# Nanobody substitutions at the surface of Cas2

## The starting interface

The target is the CRISPR-associated endoribonuclease Cas2 from an unclassified Candidatus Margulisiibacteriota organism, and the binder is a 116-residue nanobody. Every structure and outcome described here is computed rather than measured.

Target sequence: MFVIVTFDIVQAPTRREMGRRIYRVAKVMKAFGHRVQKSVFECHLDNPQIETLKMRIMMEINIELGDNVRFYKVCNSCFEKIEVLGMEGVTEDQEVYIF

Starting nanobody: EVQLVESGGGLVQAGGSLRLSCAASGSTVSTKNVGWYRQAPGKQRVVVASIFSDGVTVYSNSVKGRFTISRDNAKNTVYLQMNSLKPEDTAVYYCWLAVSPTTSYWGQGTQVTVSS

Computed backbone of the complex, before any changes:
Amino acid sequence: MFVIVTFDIVQAPTRREMGRRIYRVAKVMKAFGHRVQKSVFECHLDNPQIETLKMRIMMEINIELGDNVRFYKVCNSCFEKIEVLGMEGVTEDQEVYIF
Amino acid sequence: EVQLVESGGGLVQAGGSLRLSCAASGSTVSTKNVGWYRQAPGKQRVVVASIFSDGVTVYSNSVKGRFTISRDNAKNTVYLQMNSLKPEDTAVYYCWLAVSPTTSYWGQGTQVTVSS
């Protein structure tokens, strides 16, 4: 099953702490999928793996501050129809393009 | 090829203990996501415990404080120590290993039956 995972991490209590949470969530997500935008990952997981990922993400985000993570479950044919304008991957220290 | 072989299941009375083992071949278990899942009759397979590549562990709420996941890198083996077993823990237990973000493997499963 394809799953698009997006996260929105609030600037609280400080920008530094927000950045730290963003980094940790992204580090978890790199083991489960491909980063297609700063806060967007495309994953191929089954339901048990999705539940495991949720448990791990809960350790890195702060819901009381307003952080949230969304899981969009997408059928295979619908996933193959995703269209991209611009660069398909995230521009960073080249580690993202290994496939 | 990667293979996972579970062992240590069986019949045990409530309150008892079992230790499950998952011997991996064809890939190391160190620095990778590994886990134990279970499936009760007529139910979906659900997570029991997992060790992430960074060493962090997670447990389902139903097993916290009773079960402990661990791995022995020298033996290339993942363990699940199950204490204070309840009839509700009766299920087939599966080992899982992710070798990459897109490739993972399941074991054949080992039956655990807890009688009251």

Numbering runs sequentially along each chain, not by an antibody scheme. Residues belong to the nanobody unless labelled as the target's.

The nanobody lies along the target helix that carries P48 to M59. From the framework, Y37 rests on target P48 and hydrogen-bonds to target T52, while V47 meets target T52 and M55. In CDR2, F52 sits against target F32, T52 and R56, and D54 forms a salt bridge with that arginine. V56 covers target R56 and M59, and V58 covers target M55 and R56. In CDR3, W96 leans on target Q49, S104 hydrogen-bonds to it, and P101 touches target A31.

Each step is compared with the baseline, the best design up to that point.

## The CDR loops around target F32, Q49 and R56

The first step pairs F52Y with P101V, and predicted affinity falls sharply. The variant cannot be placed reliably on the target, so its contacts are unknown. Tyrosine adds a hydroxyl to a ring set among target F32, T52 and R56, and valine loosens the backbone beside target A31. Either could be responsible.

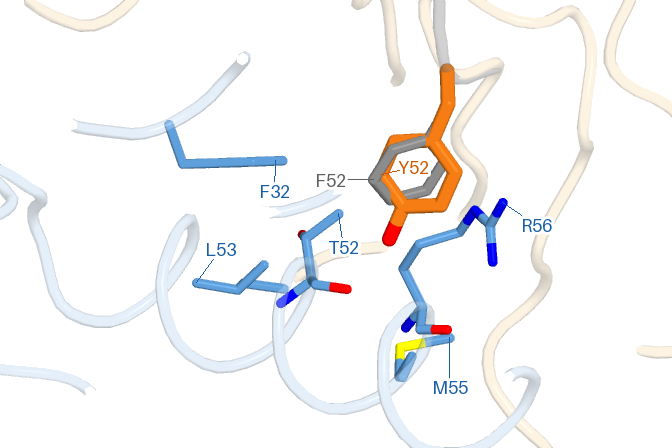
F52Y is laid onto the earlier pose near target F32, T52 and R56, with the old side chain gray, the new one orange and target residues blue. In every panel, a dashed line is a polar contact in that particular model; the text goes by what most predictions agree on, which may be fewer bonds.

N33D in CDR1 with Y59H in CDR2 is disfavored by the calculation. N33 only grazes target A31 and F32, whereas D33 forms a salt bridge with target R56 and lies against target M59. H59 gives up the tyrosine's faint touch on target M55. The nanobody sits differently, so the new salt bridge belongs to another arrangement and does not simply add to the old contacts.

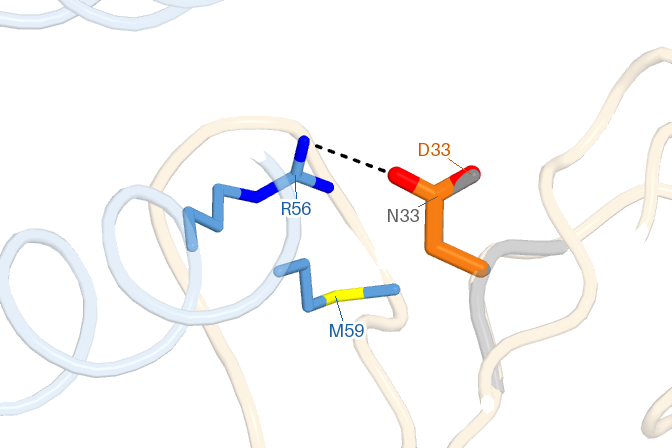
N33D is shown with target R56 and M59, the old binder laid onto the new pose.

With S104G in CDR3, the modelled interaction gets much stronger. The serine's hydrogen bond to target Q49 disappears, and glycine makes no lasting contact. Elsewhere, P101 gains target G33 and V47 loses target T52. Glycine may let the loop settle in a way worth more than the hydrogen bond. S104G enters the baseline.

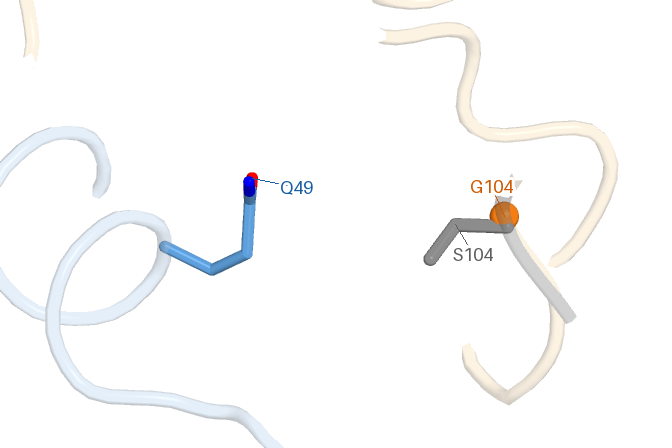
S104G is shown beside target Q49.

Combining D54W in CDR2 with S100L in CDR3 has a strongly negative predicted effect. No dependable pose emerges. Tryptophan cannot replace the charge pairing with target R56, which is a plausible cause, although leucine also adds bulk where S100 skims target A31.

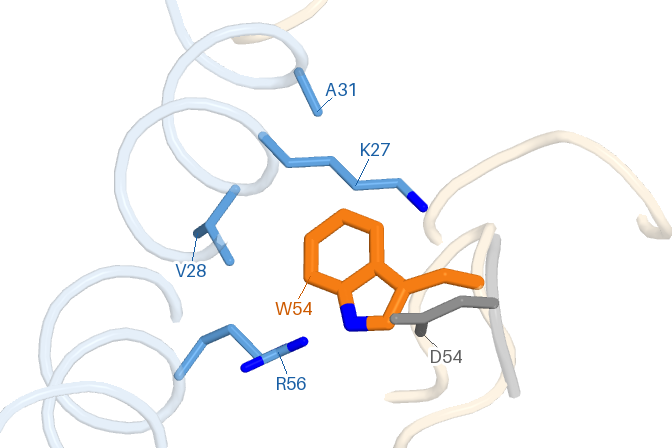
D54W is laid onto the earlier pose near target K27, V28, A31 and R56.

Predicted affinity drops steeply for F52L with T57L, both in CDR2. The position of the nanobody becomes uncertain. Leucine is hydrophobic but lacks the flat face that F52 offers target F32 and R56, while T57 has only a marginal contact with target M59 to lose.

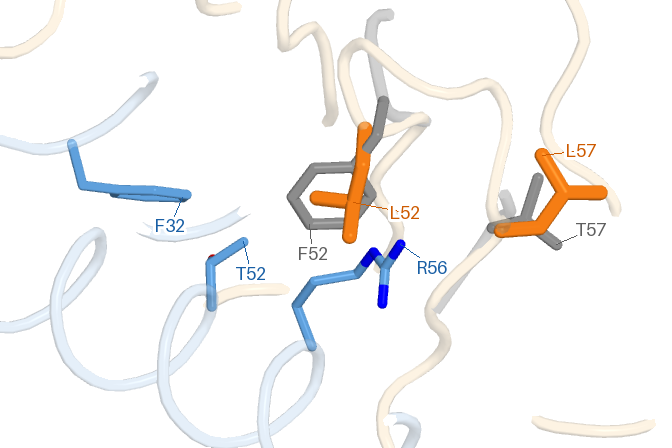
F52L and T57L are laid onto the earlier pose near target F32, T52 and R56.

P101K on its own makes the modelled interaction weaker. Proline lies against target A31 and G33, and lysine keeps only the latter. A compact, rigid ring probably suits this stretch better than a flexible charged chain.

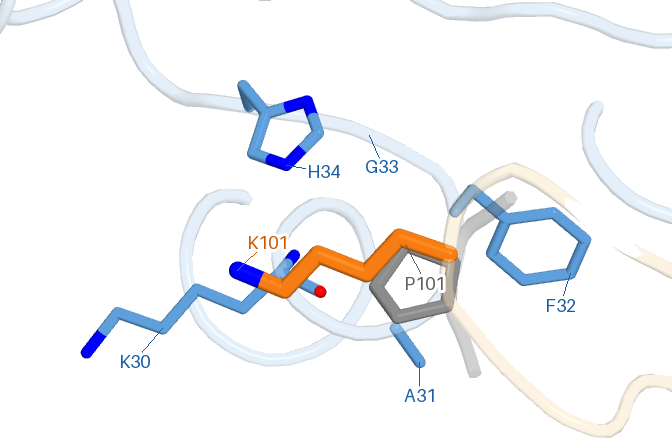
P101K is shown with target K30 through H34.

## CDR2 and the helix face at target R56 and M59

The calculation strongly disfavors D54Y with V56S. It finds no convincing placement. The pair removes both the charge that meets target R56 and the nonpolar surface that covers target R56 and M59, and the two costs cannot be separated.

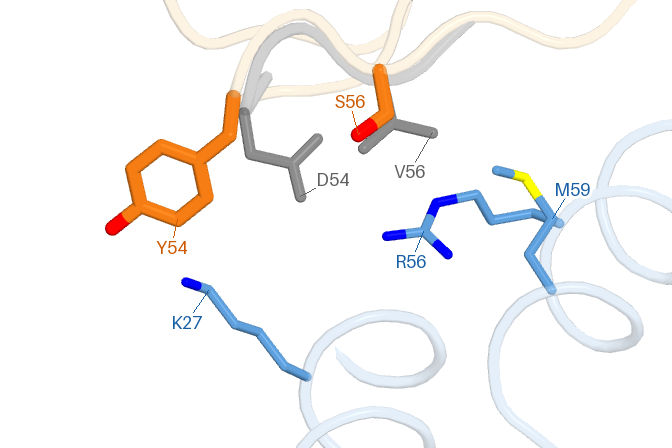
D54Y and V56S are laid onto the earlier pose near target K27, R56 and M59.

When V56T accompanies P101K, predicted affinity falls a long way. The pose is left unresolved. P101K alone is less damaging, which suggests that V56T adds to the loss. Threonine has nearly the shape of valine, so its hydroxyl may be unwelcome against target M59 and the hydrocarbon stem of target R56.

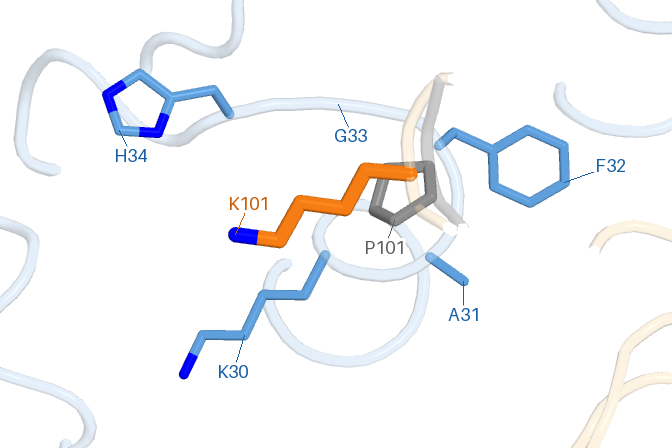
P101K is laid onto the earlier pose near target K30 through H34.

For F52I with T57W, the predicted effect is large and negative. The nanobody shifts to another pose, in which I52 merely brushes target R24, M59 and E60 and W57 has no steady partner. The packing against target F32, T52 and R56 is gone, perhaps because a branched side chain cannot stand in for the ring.

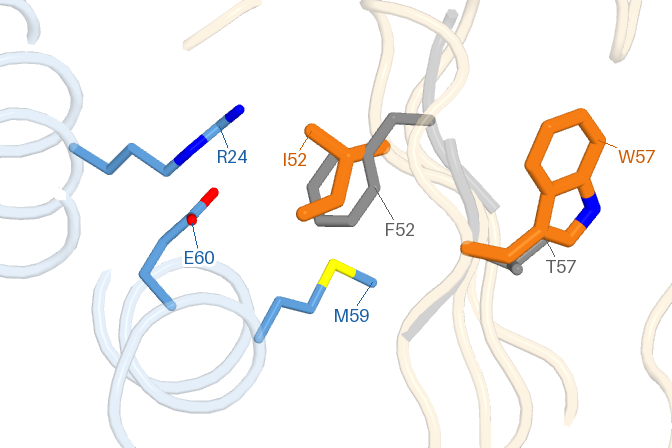
F52I and T57W are shown with target R24, M59 and E60, the old binder laid onto the new pose.

D54V with V56R leaves the modelled interaction far weaker. No trustworthy complex is predicted. The substitutions remove an acid and add a positive charge beside target R56, so attraction may give way to repulsion.

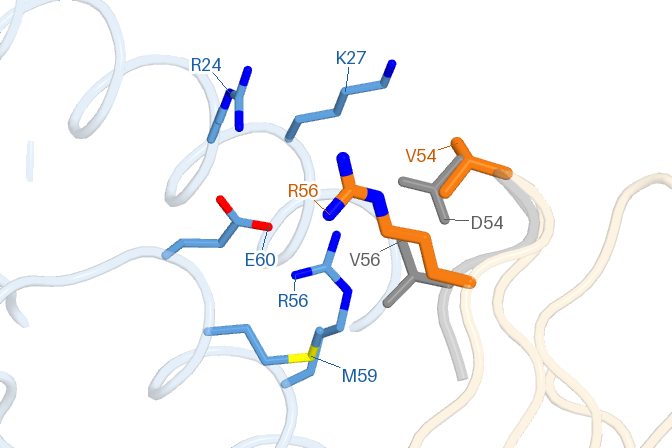
V56R and D54V are laid onto the earlier pose near target R24, K27, R56, M59 and E60.

Taken alone, T57L lowers predicted affinity. Both side chains just graze target M59, so the contacts do not explain the result. The fall is smaller than when F52L comes with it, which points to F52L as an added cost in that earlier pair.

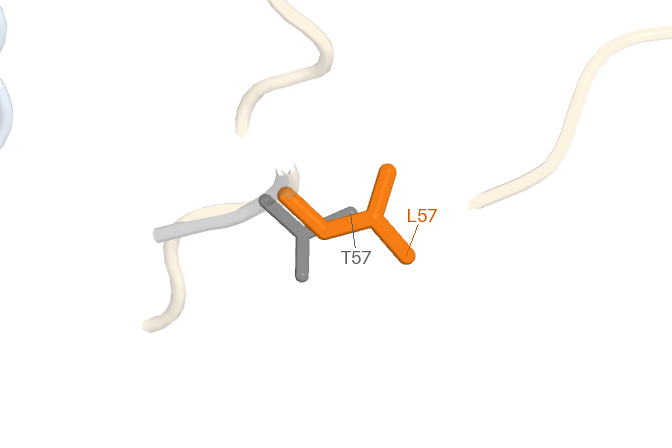
T57L is shown with no target residue close enough to be drawn.

## The binder residues around target F32

W96H with A98L, both in CDR3, is favored by the calculation. Histidine keeps the packing and the hydrogen bond that tryptophan makes with target Q49 in the baseline. Leucine reaches target F32, where alanine has no stable contact. That added hydrophobic contact is a reasonable explanation, but neither substitution is tested alone. Both are carried forward.

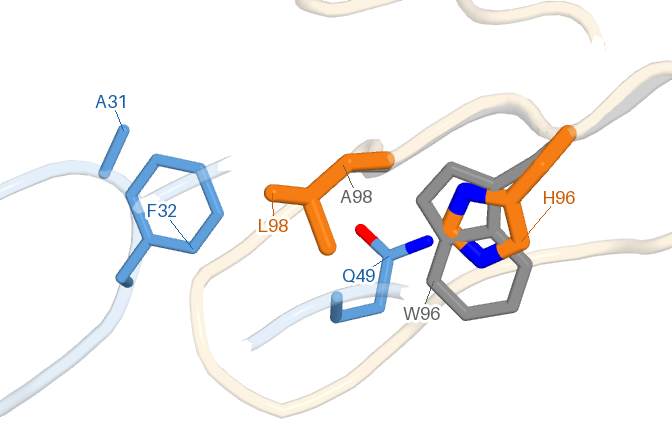
W96H and A98L are shown with target A31, F32 and Q49.

F52Q brings a large fall in predicted affinity. The nanobody no longer has a well-defined position. This single substitution isolates the site, and a flexible amide appears to be a poor replacement for the ring between target F32, T52 and R56.

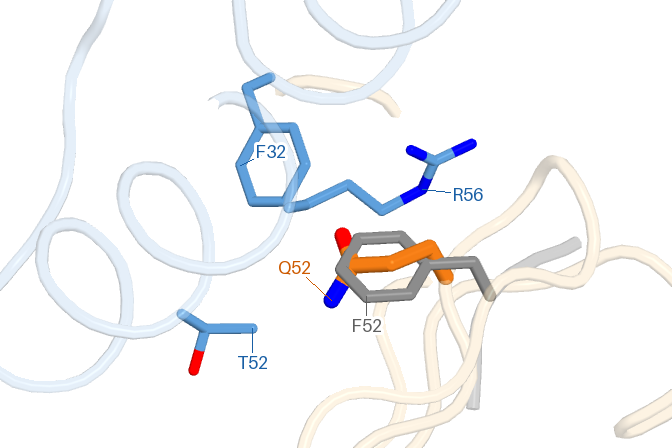
F52Q is laid onto the earlier pose near target F32, T52 and R56.

With F52E, the predicted effect is heavily negative. Again the pose is uncertain. An acid could in principle pair with target R56, but this position seems to need nonpolar packing more than it needs a charge.

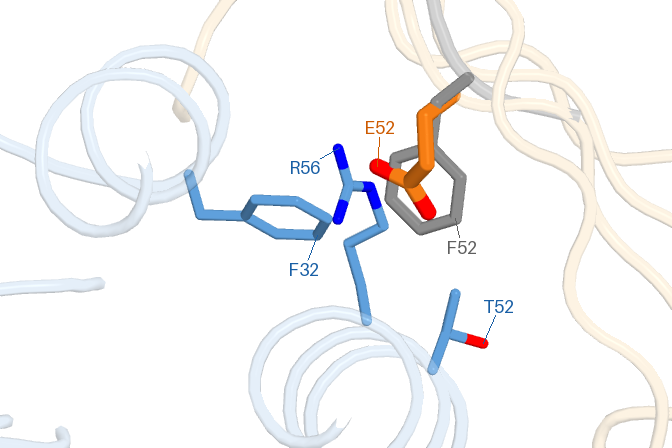
F52E is laid onto the earlier pose near target F32, T52 and R56.

## CDR1 and the CDR3 tip near target A31 to H34 and H44

Predicted affinity rises for T31N in CDR1 with T102G in CDR3. Position 31 has no persistent target contact before or after. G102 comes lightly against target F32 and H44, which the threonine does not, and L98 gains target A31. A closer fit of CDR3 is plausible, though T31N may contribute. Both join the baseline.

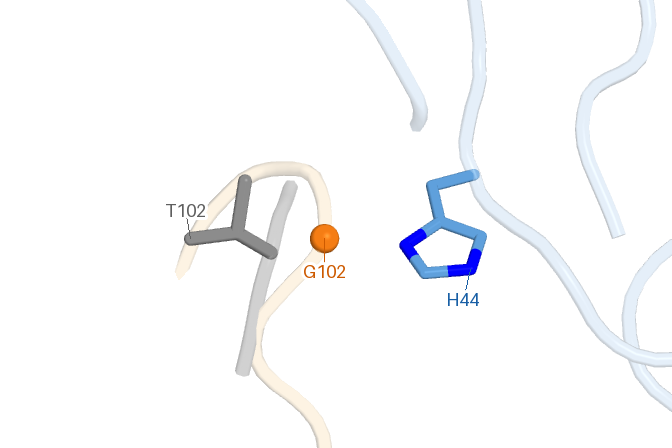
T102G is shown near target H44.

P101R with G102L weakens the modelled interaction. Arginine keeps the contacts that proline now makes with target F32, G33 and H34, while leucine loses the light touch on target F32 and H44. The cost may lie in loop shape, since both proline's rigidity and glycine's freedom are removed.

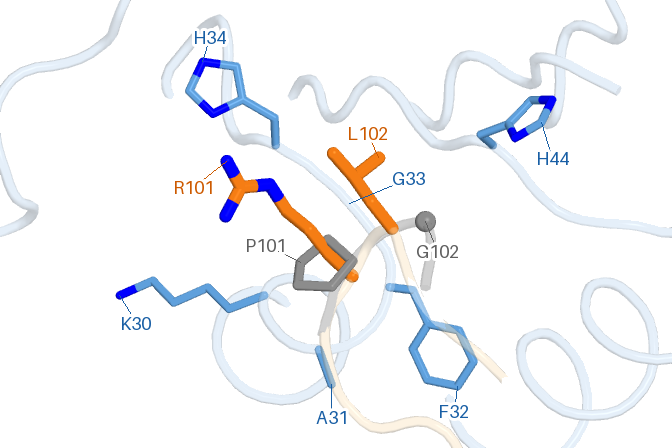
P101R and G102L are shown with target K30 through H34 and H44.

L98Y with G102T is strongly disfavored by the calculation. Tyrosine keeps target F32 but trades target A31 for target L45 and Q49, and T102 makes no steady contact. The losses spread: V47 leaves target M55, F52 leaves target T52, and P101 leaves target F32. The larger ring may push neighboring contacts apart, although the return of threonine could share the blame.

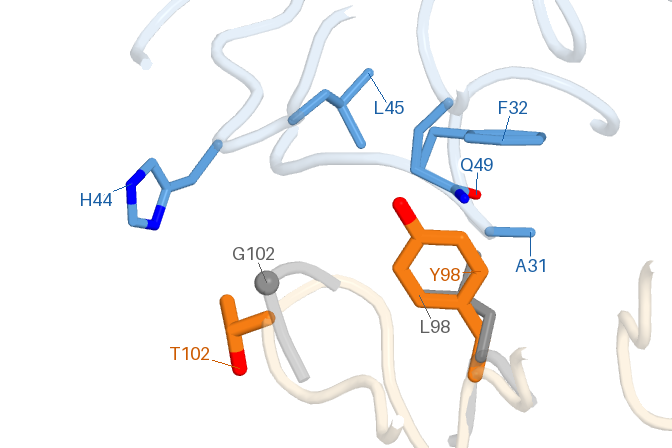
L98Y and G102T are shown with target A31, F32, H44, L45 and Q49.

## The resulting design

The best design carries T31N, W96H, A98L, T102G and S104G. Its predicted affinity is far above that of the start, and its interface is modelled with confidence.

Final nanobody: EVQLVESGGGLVQAGGSLRLSCAASGSTVSNKNVGWYRQAPGKQRVVVASIFSDGVTVYSNSVKGRFTISRDNAKNTVYLQMNSLKPEDTAVYYCHLLVSPGTGYWGQGTQVTVSS

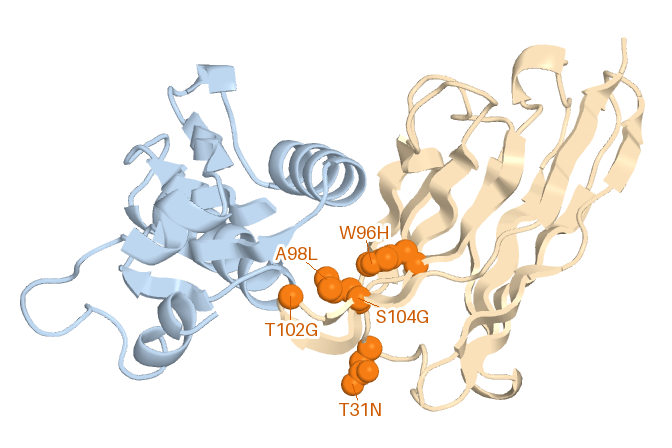
The whole final complex is shown with the target pale blue, the binder pale orange and the side chains that differ from the start as orange spheres.

## What this target wants

The predictions favor an unchanged CDR2 against the target helix: phenylalanine at 52 between target F32, T52 and R56, an acid at 54 for target R56, a small nonpolar residue at 56 over target M59, and threonine at 57. The evidence is firmest for F52, because positions 54 and 56 change only in pairs. Y37, R45, V47 and V58 also carry the final interface, along target P48 to R56, but their alternatives are untested.

In CDR3, the calculations favor a ring at 96 that can hydrogen-bond to target Q49, leucine at 98 against target A31 and F32, proline at 101 along target F32 to H34, and glycine at 102 and 104. Among the gains, only that from G104 is isolated.

The predictions argue against polar or aliphatic replacements for F52, loss of the charge at 54, polar side chains at 56, long basic ones at 101, and extra bulk at 57 or 102 or beyond leucine at 98. A new salt bridge is no assurance of higher predicted affinity when the pose moves, and a hydrogen bond can be worth giving up.